Designing a minibinder against a DUF1937 domain protein

The target is a DUF1937 domain-containing protein from Rhodobacterales, and the sequence used here may be just one domain of it. The binding site is a largely helical surface bordered by loops, with a mix of charged and nonpolar side chains.

Target sequence: MMSDFDLPHVRNWDAPALDAYAGACLFHRDARLADVISHCRGRLSYLATPYSKIARYDDGEFDPTESLECAVRAARWARLLALEGITAVSPIIQAVEMVHADFIDQQLDPLDVQFWEGWCRPLLNASGTVIVPPISGWEYSDGIWVEVCEALRTQRRVFLIKPGEEFGGDE

Starting binder: MTKRDRLVAKFNRLVSEIESFGRTDRQDEALDLIKAEFDETMRAHAGASPEDPIANGAILAVIRALSILHADAAETDARRR

Predicted structure:
């Protein structure tokens, strides 16, 4: 019998399996910041933010300015969470610093999805939770989908932070 | 479109977006300083090839500072709404 927990390979944020994981208290749609704090304080979390589809011009070439902006957005969320006692480590902040550490010749292909998935895997595996902040474009990231699915399959909590929580949670 | 042209277009777009936000006086001061640094960087490398990695790296460094200001001003604007 196929499990209600079978997540599709292709990104689908409306997949029925996500509802099964939500019922198991693992997948948290529209998470309030207070809930993230209560579960994640003092633990290692993986901060999942969009990059490869954002850091491109319309013709698909690497856009170094959007690359840098991706790191700024991730860093501002990592800082917000750190102020609440959460250690949320972003592979994007570090990868962007590695990519831009060259001035003349770029030694890393910033858009090599296979390389970066392999590089990210030990950090993802060491993390007890995955936090997805509401950074524009997260919904279209195949990398975030893969990371969320891996966390859920291995019985780890995933939090999709509700938009607006960065502003103190006006109700 | 050259690498230089893309960087200049991005700088101008970010400035336009920042100017559309409600900003603090300190953010306006930072914007003026970054614009001045951009103008100086463009002047210092005026003779460089549009593909010159040193000139383009210097321009990108200014855009990085502008991207931080852009994020800060966007947050200020969003909180005022």
């Amino acid at each position: 019998m196929m499990s209600d927990f079978d997540l599709p390979h292709v990104r689908n944020w409306d997949a029925p399996a996500l509802d099964a994981y939500a019922g198991a208290c693992l997948f948290h749609r529209d998470a309030r910041l207070a809930d993230v704090i209560s579960h994640c304080r003092g633990r290692l979390s993986y901060l999942a933010t969009p990059y490869s589809k954002i850091a491109r011009y319309d013709d698909g070439e690497f856009d170094p300015t959007e690359s840098l902006e991706c790191a700024v957005r991730a860093a501002r969320w990592a800082r917000l969470l750190a102020l609440e006692g959460i250690t949320a480590v972003s592979p994007i902040i570090q990868a962007v610093e590695m990519v831009h550490a060259d001035f003349i010749d770029q030694q890393l292909d910033p858009l090599d999805v296979q390389f970066w998935e392999g590089w990210c895997r030990p950090l993802l595996n060491a993390s007890g939770t995955v936090i997805v902040p509401p950074i524009s474009g997260w919904e279209y990231s195949d990398g975030i989908w893969v990371e969320v699915c891996e966390a859920l399959r291995t019985q780890r909590r995933v939090f999709l932070i509700k938009p607006g929580e960065e502003f103190g949670g006006d109700e | 479109m050259t690498k230089r042209d893309r960087l200049v277009a991005k700088f101008n777009r970010l400035v336009s977006e920042i100017e559309s936000f409600g900003r603090t006086d300190r953010q306006d001061e930072a914007l003026d300083l970054i614009k001045a640094e951009f103008d100086e960087t463009m002047r210092a490398h005026a003779g460089a090839s549009p593909e010159d990695p040193i000139a383009n790296g210097a321009i990108l460094a200014v855009i990085r500072a502008l991207s931080i200001l852009h994020a800060d001003a966007a947050e200020t604007d969003a909180r005022r709404r």

The binder has 81 residues and presents its first and third helices to the site. Each design applies one or two swaps to the running best, initially the starting binder, and is compared with it. Every structure and binding outcome here comes from computation, not experiment.

1. What happens with T2S+I54T, in a loop at the binder's N-terminus and in helix 3? The pair is predicted to be neutral, and the running best stays. Neither threonine nor serine at position 2 keeps a hold on the target. Binder I54 rests against target I104, whereas the smaller, more polar threonine only grazes target F103 and I104. This suggests that close nonpolar packing at this edge of the site contributes little.

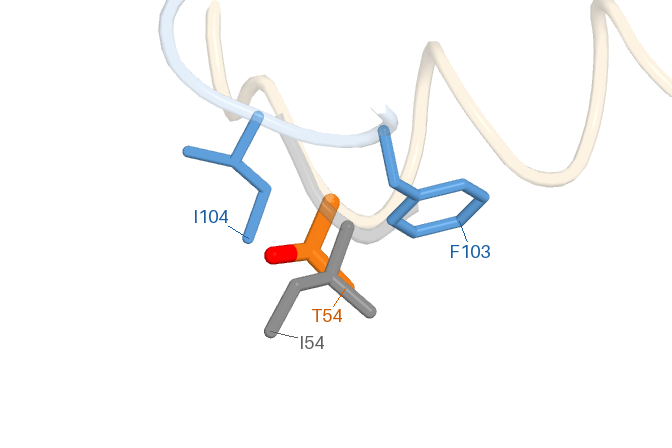
The I54T swap near target F103 and I104, with the old side chain in gray, the new one in orange and target residues in blue. These views use one predicted model apiece and draw its polar contacts as dashes; the text counts only contacts that most of the models share.

2. How does A71D, in helix 3, affect the design? Computed binding goes down, so the alanine is kept. Both side chains lie against target R76, and an aspartate might seem a natural partner for that arginine. However, it also brings a negative charge close to target E69, and repulsion between the two acids is the likely cost.

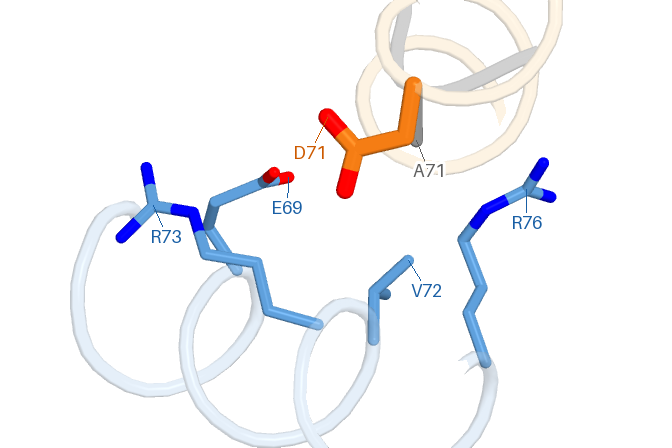
The A71D swap with target E69, V72, R73 and R76.

3. What follows from R6Q in helix 1? The modelled interaction gets much weaker, and the swap is dropped. Binder R6 leans on target Y57 and forms salt bridges with D59 and E61 in the same target loop. Glutamine still meets the tyrosine but has no charge to offer the acids, and binder S67 also loses its contact with target E69. Taking a positive charge away from this acidic loop probably explains the decline.

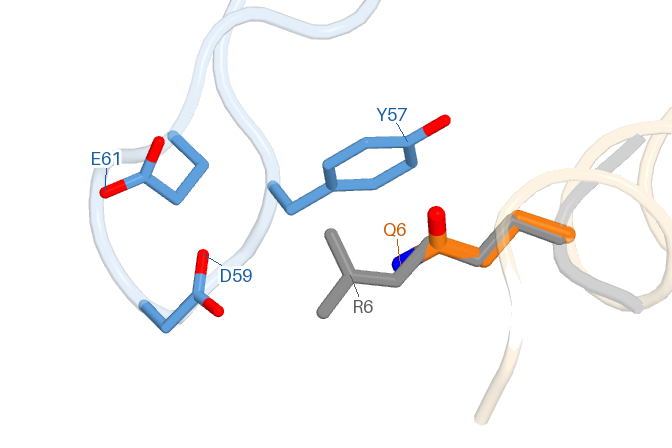
The R6Q swap with target Y57, D59 and E61.

4. Where does R43A, in helix 2, leave the design? Computed binding is essentially unchanged, as is the running best. Neither the long, charged arginine nor the small alanine makes lasting contact with the target, which fits the result. Binder I54 picks up a contact with target F103, with no evident benefit.

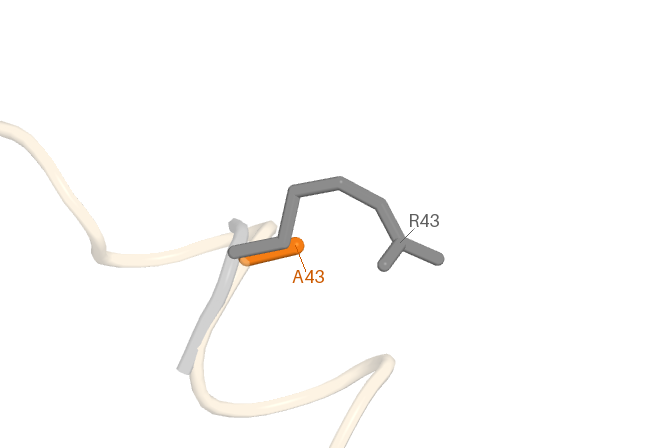
The R43A swap, with no target residue near enough to be drawn.

5. What is the effect of L14S in helix 1? It is predicted to be neutral and is not carried forward. Leucine and serine alike only skim target E69, so the size and polarity of this side chain seem to matter little to the interface. A hydrogen bond appears between binder S67 and target E69 without shifting the outcome.

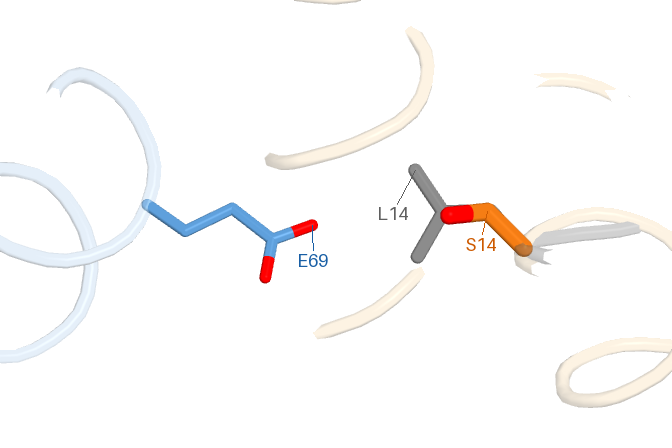
The L14S swap beside target E69.

6. How does the binder fare with K35Q in helix 2? The swap is expected to reduce affinity, so the lysine stays. Neither residue engages the target consistently, and the contacts do not explain the loss. Removing a positive charge could affect the binder's own fold or its long-range attraction to an acidic target, but both ideas are conjecture.

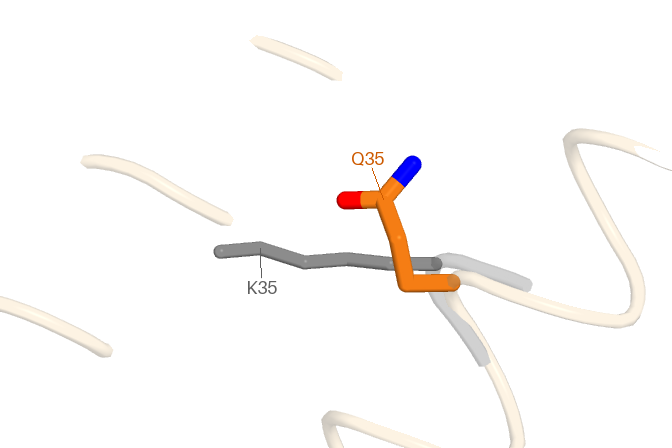
The K35Q swap, with no target residue within drawing range.

7. What comes of L60M+R64I, a turn apart in helix 3? The pair is predicted to be strongly deleterious and is discarded. Binder L60 nestles against target P64, T65 and L68, while methionine retains only P64. Binder R64 lies along target L68 and forms a salt bridge with target E97. Isoleucine keeps L68 and reaches target V72, but cannot pair with the acid. A hydrogen bond from binder S67 to target E69 is gained as well. The thinner packing, the lost salt bridge or both could be responsible, since neither swap is tested alone.

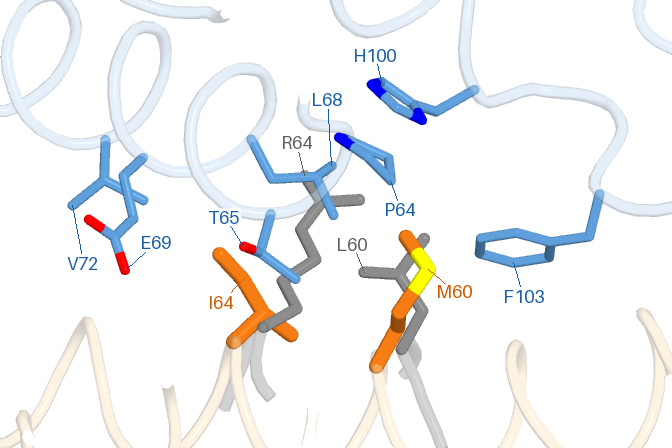
The L60M+R64I swaps with nearby target residues, including P64, T65, L68 and V72.

8. What does I63K do in helix 3? Computed binding goes down sharply, and the isoleucine is retained. Binder I63 sits against target T65, but with lysine there the model finds no reliable placement, so no new contacts can be described. One plausible reading is that a long, charged side chain fits poorly where a branched nonpolar one was packed.

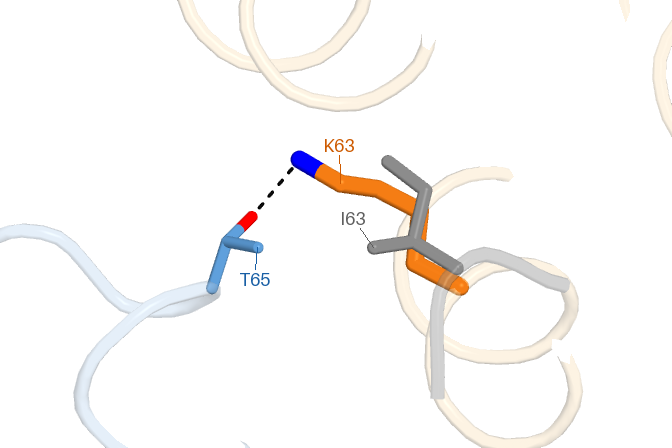
The I63K swap next to target T65.

9. How does R6L+A78L, in helices 1 and 3, compare? The modelled interaction gets weaker, leaving the running best in place. Leucine at binder position 6 still touches target Y57 but gives up the salt bridges to target D59 and E61. At binder position 78, leucine meets target F167 just as alanine does. The missing charge is the likelier cause, given design 3, although the two swaps cannot be separated here.

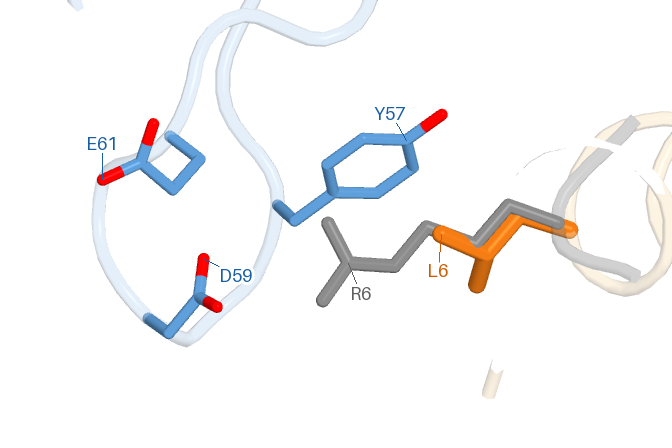
The R6L swap with target Y57, D59 and E61.

10. What results from D25P+L33R, both in helix 2? Together they are expected to enhance affinity, and this design becomes the running best. Neither position is in steady contact with the target before or after, and the one interface change is that binder I54 comes away from target I104. The contacts therefore do not account for the gain. Proline may stiffen the backbone, and the pair makes the binder more positive, which could suit an acidic target, but neither swap can be credited individually.

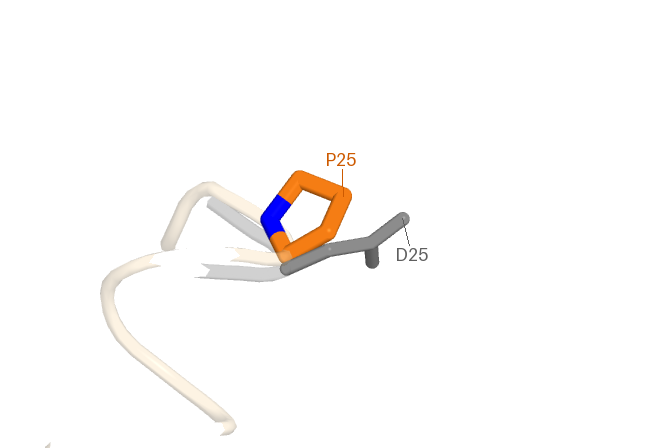
The D25P swap, with no target residue close enough to show.

11. With those swaps in place, what does S67I in helix 3 do? The modelled interaction gets much stronger, making this the new running best. Binder S67 lies against target E69, and isoleucine keeps that contact while extending to target V72. The larger nonpolar side chain probably fills space that serine leaves open, covering the valine and the hydrocarbon part of the glutamate. Serine can hydrogen-bond to E69, as in designs 5 and 7, but packing appears to be worth more here.

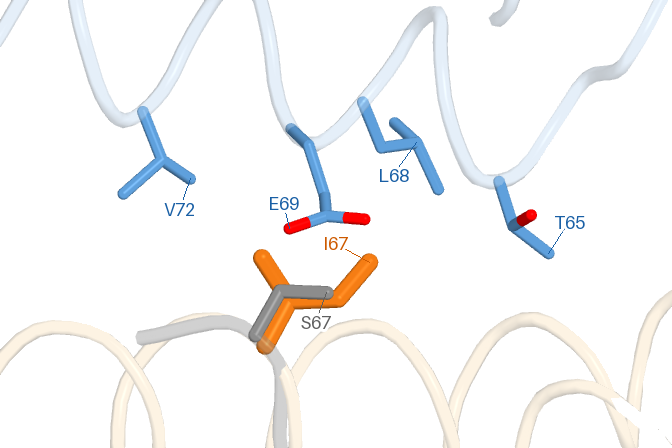
The S67I swap with target T65, L68, E69 and V72.

12. What is the outcome of R6Q+L60F, in helices 1 and 3? The combination is expected to reduce affinity greatly and is set aside. Glutamine at binder position 6 touches and hydrogen-bonds to target Y57, but the salt bridges to target D59 and E61 are gone. Phenylalanine at binder position 60 keeps target P64, T65 and L68 and adds H100. Elsewhere, binder I67 reaches target L68, and binder D72 forms a salt bridge with target R76. These additions do not rescue the design. Because R6Q alone causes a large predicted loss in design 3, it may be enough to explain this one, leaving the effect of L60F unknown.

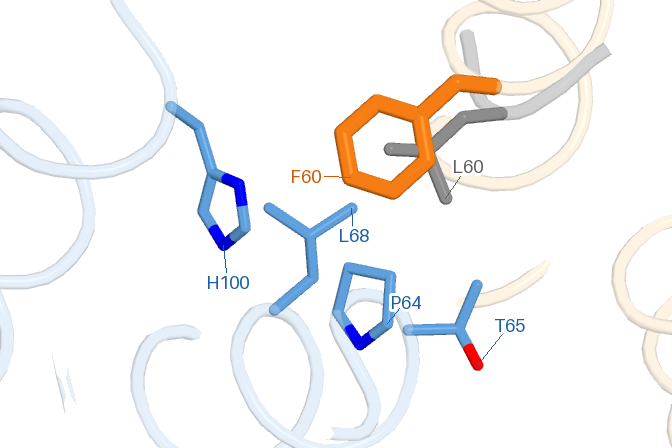
The L60F swap with target P64, T65, L68 and H100.

13. How does E75Y, late in helix 3, turn out? Computed binding holds about level, so the glutamate stays. Binder E75 forms a salt bridge with target R76. Tyrosine instead lies against target E166 and F167 and hydrogen-bonds to the backbone of E166, while binder R79 loses its own bond to that backbone. The gains and losses seem to cancel.

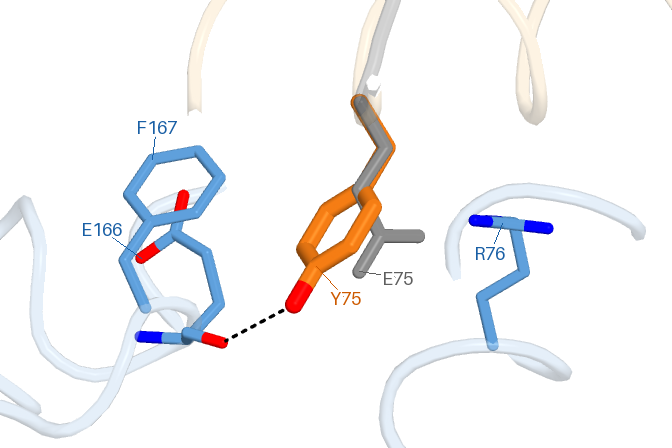
The E75Y swap with target R76, E166 and F167.

14. What happens when helix 1 carries R6K? The swap is predicted to be neutral, and the running best keeps its arginine. Lysine rests on target Y57 but does not form arginine's salt bridges with target D59 and E61. Glutamine and leucine lack those bridges too, yet the designs carrying them fare worse. Lysine differs in remaining positive, which suggests that charge near the acidic loop matters more than the exact pairing.

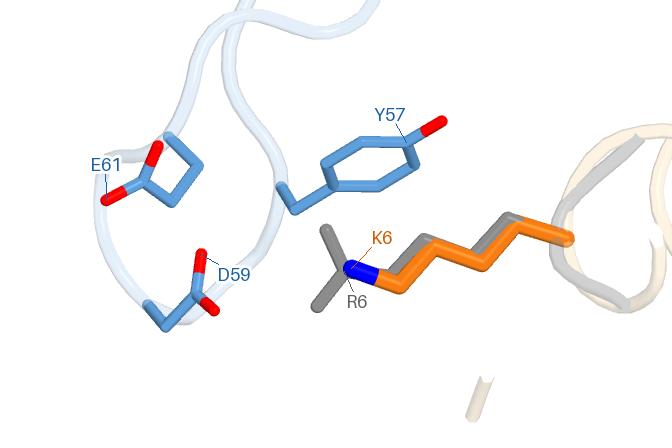
The R6K swap with target Y57, D59 and E61.

15. What does G57A in helix 3 change? The modelled interaction stays about as strong, and the swap is not adopted. Binder G57 hardly reaches target F103, whereas the methyl group of alanine settles against the ring. As in designs 1 and 4, adjusting contact with this target loop appears to count for little.

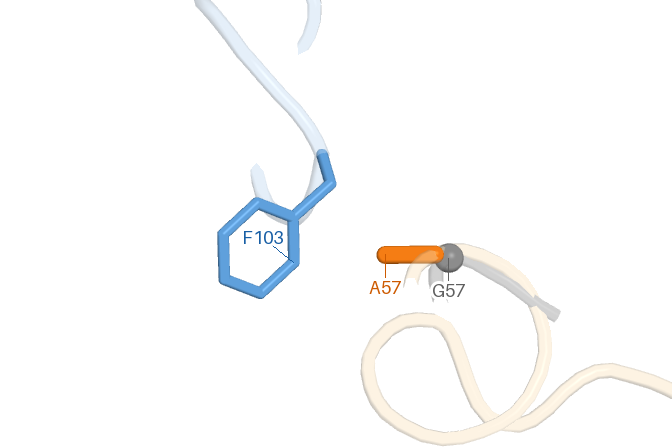
The G57A swap beside target F103.

The best design overall is design 11, which carries D25P+L33R+S67I. Its computed binding is far stronger than that of the starting binder, and its interface is predicted with confidence.

Final binder: MTKRDRLVAKFNRLVSEIESFGRTPRQDEALDRIKAEFDETMRAHAGASPEDPIANGAILAVIRALIILHADAAETDARRR

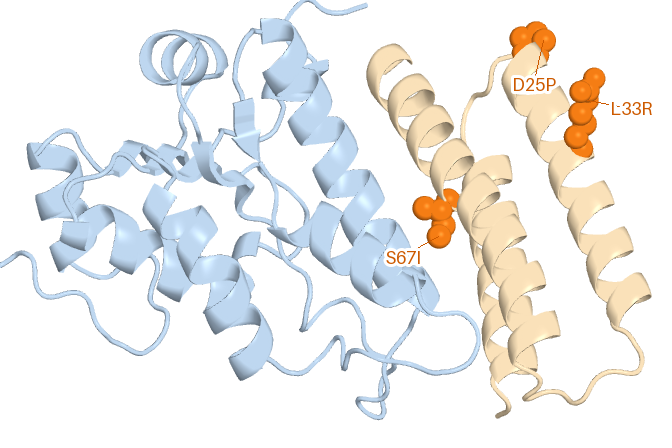
The whole final complex, with the target in pale blue, the binder in pale orange and the side chains that differ from the start as orange spheres.

Against this target, the predictions favor a nonpolar stripe along binder helix 3, supported by positive charges facing the target's acids. Binder L60, I63 and I67 form that stripe, together covering target P64, T65, L68, E69 and V72, with isoleucine in place of serine at position 67 giving the clearest gain. Binder position 6 is best kept as arginine or lysine, near target Y57, D59 and E61. Binder K10 pairs with target E66 and E69, and binder R64 with target E97, although neither is tested alone. Toward the end of helix 3, binder A71 and E75 meet target R76, while binder A78 and R79 rest on target F167.

The predictions leave room for variation at binder positions 14, 43, 54, 57 and 75. They argue against an uncharged residue at 6, lysine at 63, aspartate at 71 near target E69, and the L60M+R64I combination. Away from the interface, they favor keeping binder K35 and the D25P+L33R pair, for reasons the contacts do not reveal.